# Ranking nanobody variants against a DUF4166 protein

The target is a DUF4166 domain-containing protein from Actinomycetota.

Target sequence: MQRSAPRETDAAPQLDGHWAVERRGGLLPPLIGVRKRIAGDRGVTVVGPLPGVPFRVHGLELRYEAPLSGFVDRLVPEVGGFSGRAFFHGFEYGTFALTKLERGERGVRS

Starting nanobody, numbered sequentially along the chain: QVQLVESGGGMVQPGGSLRLSCAASGFTVHNYALSWVRRAPGKGPEWVSTISGRSGIIYYADSVKGRFTISRDNAKNTLYLQMNSLKPEDTALYYCARVYEGNGIPFGLSHWGQGTQVTVSS

Nothing here is measured in a laboratory: structures and outcomes alike are computed predictions.

## 1. T50I and Y100S

Each trial edits the best design so far, called the parent. In the starting binder, Thr50 of CDR2 touches target Pro29. Tyr100 of CDR3 hydrogen-bonds to the backbone of target Pro67 and lies against Leu68, Phe71 and Phe88.

The predicted binding outcome, compared with the parent, is a large loss. The variant has no reliable placement on the target. Removing a ring from a hydrophobic patch is a plausible cause, though T50I may contribute.

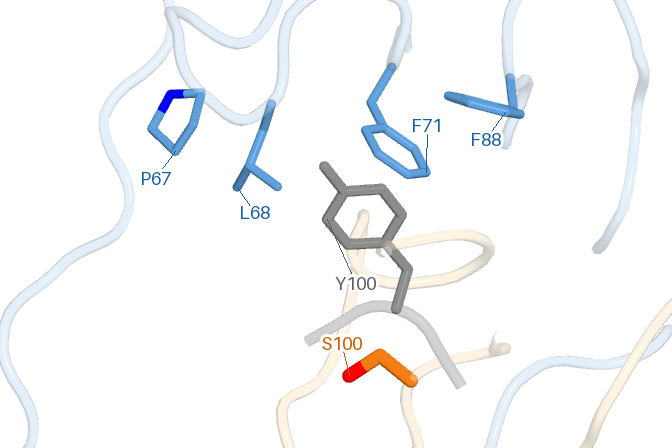
Y100S near target Pro67, Leu68, Phe71 and Phe88, with the old side chain gray, the new one orange and target residues blue. Here and below, any dashes link polar atoms that lie close in one sampled model; a bond that most other predictions lack is treated as absent in the text.

## 2. Y100N and F107Y

Binder Tyr100, with the contacts just described, changes alongside Phe107, a CDR3 residue nestled among target Val53, Tyr64, Leu68 and Phe71.

The pair is likely very detrimental to binding. No dependable complex emerges. Both edits add polarity against a largely nonpolar surface, which may explain the loss.

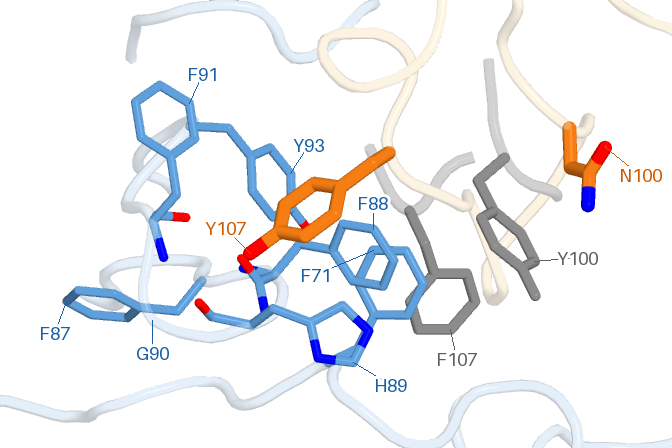
F107Y and Y100N overlaid on the parent's pose, with target residues including Phe71, Phe88 and Tyr93.

## 3. G102R and S110E

In CDR3, Gly102 only grazes target Val53 and Leu68, and Ser110 has no consistent contact.

Predicted affinity after these edits is greatly improved, and the variant becomes the parent. Arg102 rests on target Val53, Pro67 and Leu68, while Glu110 finds no steady partner. Binder Val99 gains target Pro29, binder Ile105 trades target Val34 for Val53, and binder Asn103 loses its hydrogen bond to target Gly52. Arginine's long aliphatic stem may supply packing that glycine cannot, but neither edit is tested alone.

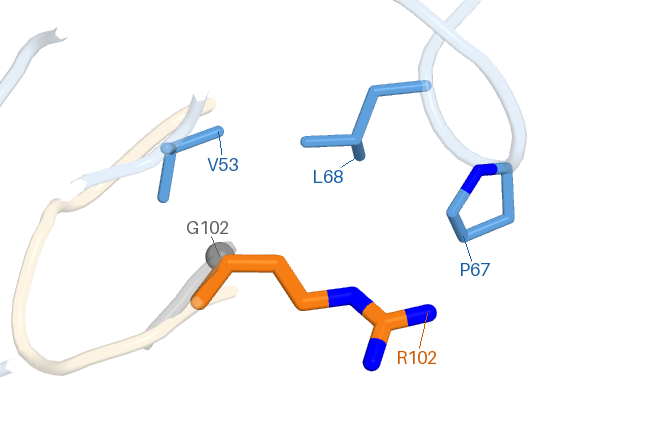
G102R with target Val53, Pro67 and Leu68.

## 4. Y59F and F107H

Tyr59 of CDR2 touches target Pro30 and Ile32. Binder Phe107 occupies its hydrophobic patch and, in this parent, makes a backbone hydrogen bond to target Tyr93.

With these edits in place, the binder is predicted to fall far short of the parent. Its position becomes uncertain. Histidine is smaller and more polar than phenylalanine and probably suits the patch poorly, although losing the Tyr59 hydroxyl could also matter.

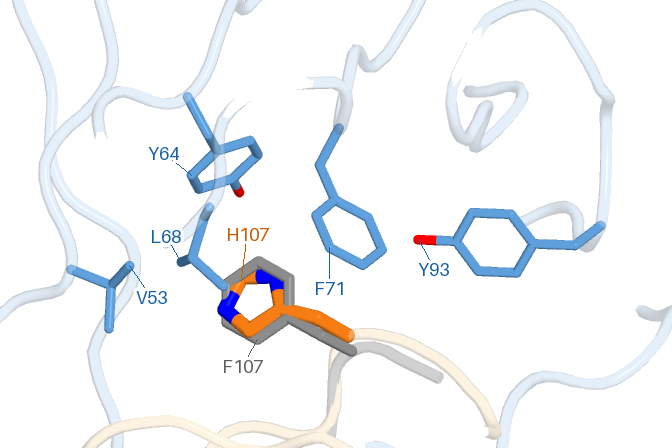
F107H with target Val53, Tyr64, Leu68, Phe71 and Tyr93.

## 5. N103G and G108D

In CDR3, Asn103 hydrogen-bonds to the backbone of target Pro51 and touches Pro51 and Val53. Binder Gly108 brushes target Tyr93.

These edits are predicted to leave a much poorer binder, without a trustworthy bound arrangement. Losing asparagine's hydrogen bond could be responsible, as could placing a charge beside an aromatic surface.

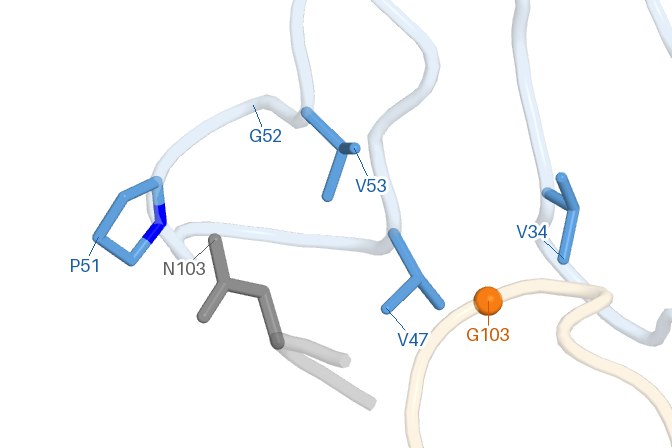
N103G overlaid on the parent's pose, with target residues including Pro51, Gly52 and Val53.

## 6. I105L

Ile105 of CDR3 lies across target strand residues Thr45, Val46 and Val53, plus the adjoining Val47.

The computed binding outcome is a large loss, and the new contacts cannot be assigned. Leucine is similarly hydrophobic but branches one carbon farther out, so this site appears to select for shape.

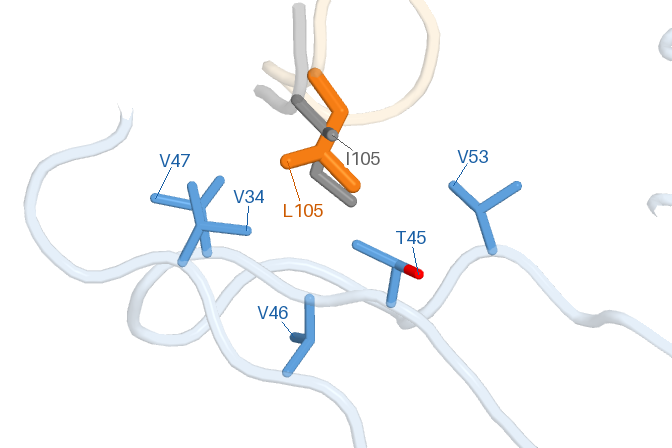
I105L with target Val34, Thr45, Val46, Val47 and Val53.

## 7. L34M and L109P

Leu34 of CDR1 has no regular target contact, while Leu109 of CDR3 touches target Leu27.

The pair is likely beneficial for binding, and both edits carry forward. Pro109 keeps target Leu27 and adds Tyr93, while Met34 still lacks a partner. Binder Thr50 regains contact with target Pro29, and binder Phe107 loses its backbone hydrogen bond to target Tyr93. Proline may stiffen the loop in a useful shape, though an indirect effect of Met34 remains possible.

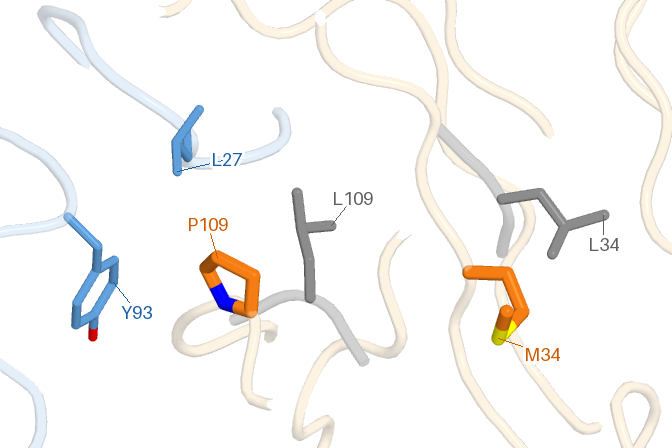
L109P and L34M, shown with target Leu27 and Tyr93.

## 8. G104S and F107T

Gly104 of CDR3 skims target Val47 and Leu50. Binder Phe107 still meets target Val53, Tyr64, Leu68 and Phe71.

Expected affinity after these edits is sharply reduced, and the binding geometry is unresolved. Threonine probably cannot fill the space the ring leaves, and serine may also restrict the loop.

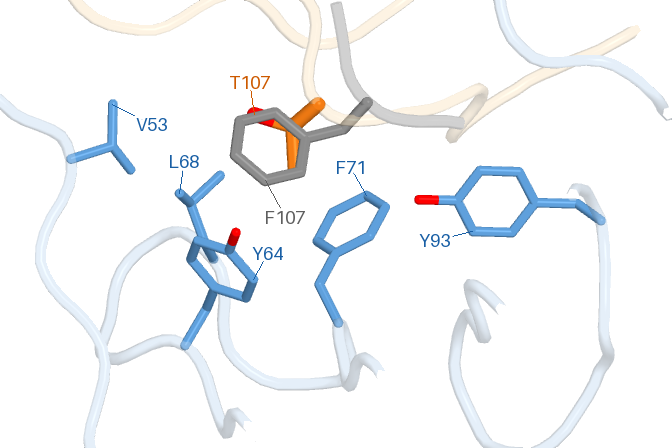
F107T with target Val53, Tyr64, Leu68, Phe71 and Tyr93.

## 9. Y100W and G108I

Binder Tyr100 now touches target Leu68 and Phe71, and binder Gly108 just reaches target Phe71 and Tyr93.

With both edits, the binder is predicted to underperform the parent badly. Trp100 keeps the same partners, and Ile108 presses against target Phe71, Phe88 and Tyr93. However, the binder's framework Trp47 loses target Leu27, and its Arg102 loses target Pro67. The added bulk may disturb the fit elsewhere.

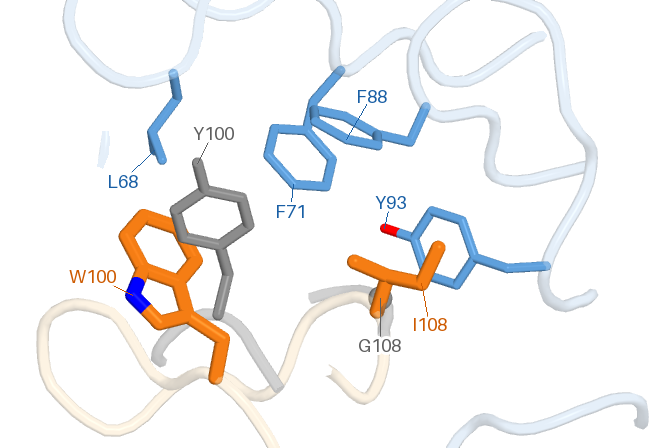
Y100W and G108I with target Leu68, Phe71, Phe88 and Tyr93.

## 10. F107I and G108F

These edits move a ring one place along CDR3. Beforehand, Phe107 contacts target Val53, Tyr64, Leu68 and Phe71, and binder Gly108 grazes target Phe71 and Tyr93.

The pair is predicted to leave a poorer binder. Ile107 retains only target Phe71, while Phe108 meets target Phe71, Phe88 and Tyr93. Binder Trp47 loses target Leu27 and Pro29, binder Thr50 shifts from target Pro29 to Pro30, and binder Asn103 regains its bond to target Gly52. The relocated ring apparently fails to make up for the lost packing.

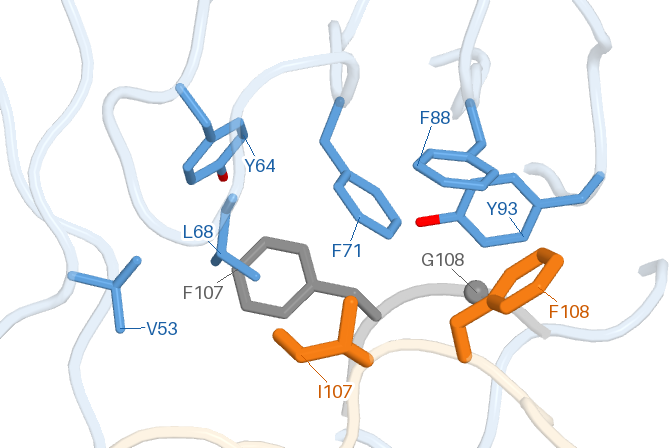
F107I and G108F with target Val53, Tyr64, Leu68, Phe71, Phe88 and Tyr93.

## 11. P106L

Pro106 of CDR3 rests on target loop residues Pro29 and Leu31.

The predicted binding outcome is a gain, so this variant becomes the parent. Leu106 touches only target Pro29, and the contacts do not explain the improvement. Relief of proline's backbone constraint is one possibility.

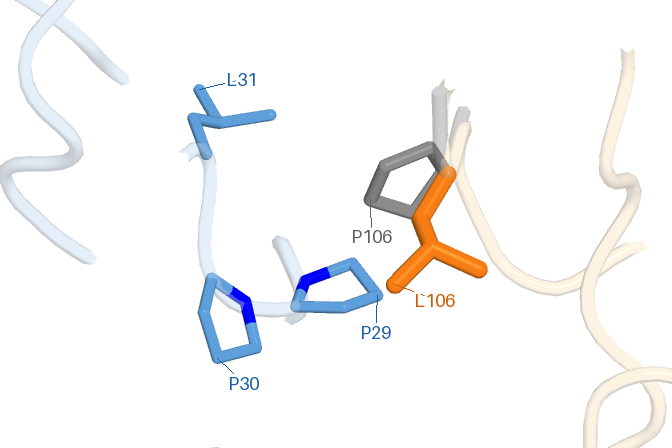
P106L with target Pro29, Pro30 and Leu31.

## 12. E110Y

In this parent, binder Glu110 lies against target Phe88.

The edit is likely neutral for binding, and the parent keeps glutamate. Tyr110 also touches target Phe88, while binder Trp47 loses target Leu28. Since acidic and aromatic side chains fare alike, the charge here seems dispensable.

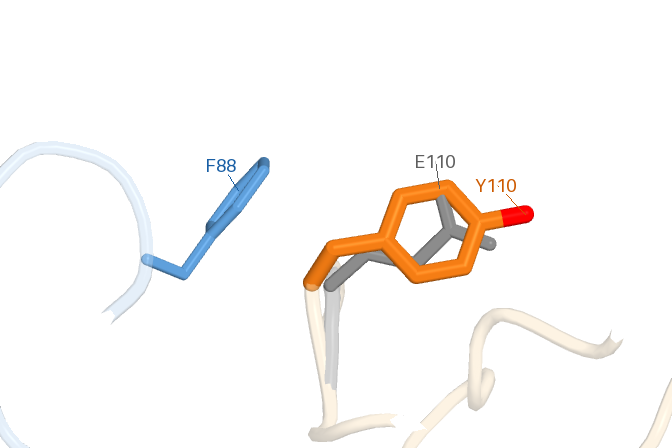
E110Y with target Phe88.

## 13. L106K and P109M

Binder Leu106 touches target Pro29, and binder Pro109 sits against target Leu27 and Tyr93.

Modelled affinity after these edits is greatly reduced, with no convincing placement of the binder. Lysine brings charge to a nonpolar loop and methionine removes proline's rigidity, so either could be at fault.

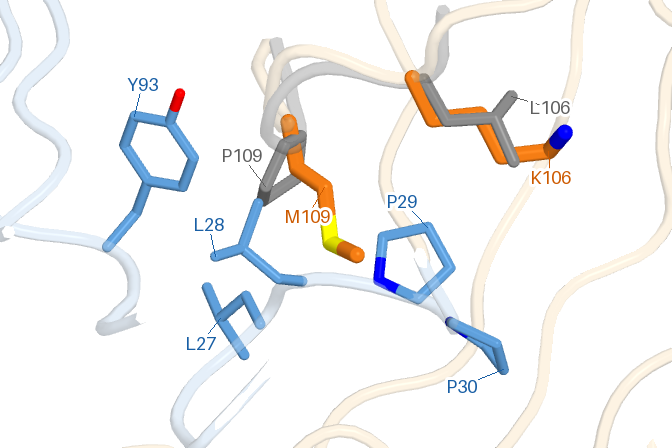
P109M and L106K with target Leu27, Leu28, Pro29, Pro30 and Tyr93.

## 14. G104F and I105H

Binder Gly104 lightly touches target Val47 and Leu50. Binder Ile105 now covers target Val34, Thr45, Val46 and Val47.

With these edits, the binder is expected to trail far behind the parent. Phe104 settles on target Val47 and Leu50, but His105 keeps only target Val34 and Thr45. Binder Arg102 and Asn103 lose packing against target Pro67 and Pro51, respectively. Together with I105L, this suggests a need for isoleucine's shape, though G104F may share the blame.

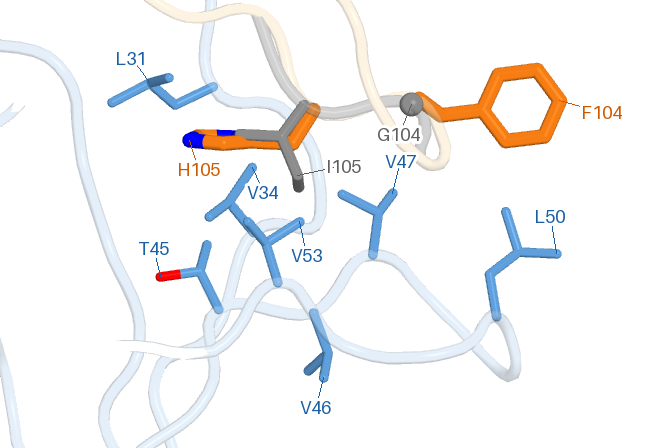
I105H and G104F with target residues including Val34, Thr45, Val46, Val47 and Leu50.

## 15. G108F

Binder Gly108 now makes a backbone hydrogen bond to target Tyr93.

G108F alone is predicted to leave a much poorer binder. Ring packing against target Tyr93 replaces the hydrogen bond, and binder Trp112 gains target Leu27. Glycine probably permits a close approach or backbone shape that a side chain obstructs.

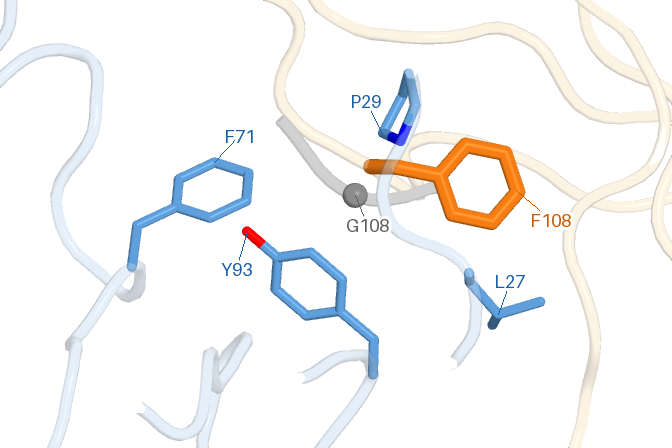
G108F with target Leu27, Pro29, Phe71 and Tyr93.

## 16. G108Y

The same binder glycine, hydrogen-bonded to target Tyr93, becomes tyrosine.

The computed binding outcome is a large loss. Tyr108 touches target Leu27 and Tyr93, but the hydrogen bond disappears and binder Pro109 loses both of those partners. The ring seems to displace its neighbor, again suggesting little room here.

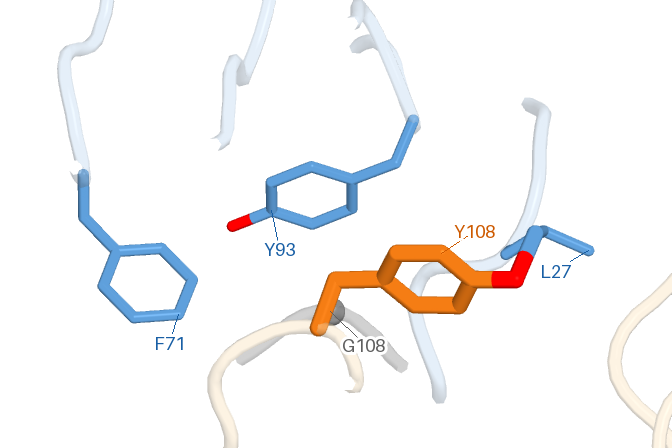
G108Y with target Leu27, Phe71 and Tyr93.

## 17. T50F and L106D

Both binder positions face target Pro29, which Thr50 only brushes and Leu106 rests against.

The pair is likely very detrimental to binding and is not kept. Phe50 and Asp106 both contact target Pro29, but binder Trp47 loses target Leu28, and binder Gly108 loses its bond to target Tyr93. Crowding by the ring or the cost of burying a carboxylate could account for this.

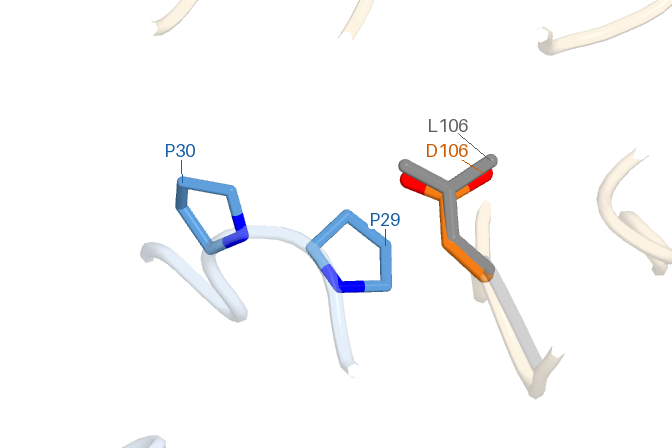
L106D with target Pro29 and Pro30.

## What the target wants from a binder

The best design is the variant from trial 11, which carries L34M, G102R, P106L, L109P and S110E. It is predicted to bind far better than the start, with a confidently modelled interface.

Final sequence: QVQLVESGGGMVQPGGSLRLSCAASGFTVHNYAMSWVRRAPGKGPEWVSTISGRSGIIYYADSVKGRFTISRDNAKNTLYLQMNSLKPEDTALYYCARVYERNGILFGPEHWGQGTQVTVSS

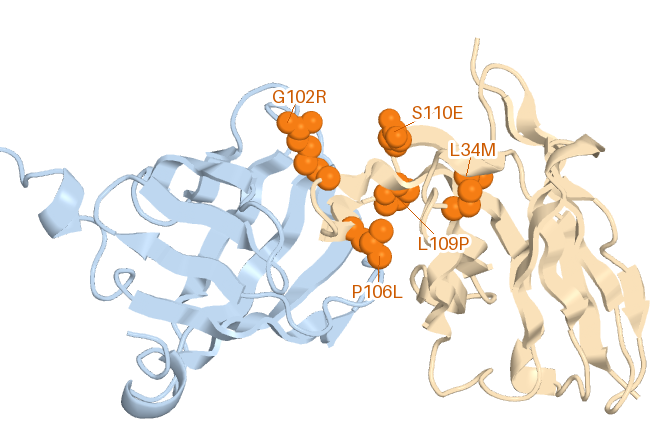
The whole final complex, with the target pale blue, the binder pale orange and side chains that differ from the start as orange spheres.

The predictions favor a mostly hydrophobic, closely fitted interface. The binder's framework residues Val37, Pro45 and Trp47, never edited here, gather around target Leu27. Trp47 also covers target Arg23 and Leu28 through Pro30, and forms a backbone hydrogen bond with target Gly26.

In CDR3, the predictions favor isoleucine at 105 against the valine-rich surface, leucine over proline at 106 beside target Pro29, and glycine at 108 next to target Tyr93. Single edits support each of these, and indicate that position 110 accepts glutamate or tyrosine. Paired edits give less direct support for the binder's aromatic Tyr100 and Phe107 on target Leu68 and Phe71, a long arginine at 102, a hydrogen-bonding asparagine at 103 and proline at 109.

The predictions disfavor adding a side chain at binder position 108 or reshaping Ile105, even conservatively. With less certainty, they also disfavor charge at 106 and smaller or more polar residues at 100 and 107. Extra local contact tends not to help when it comes at the expense of the surrounding fit.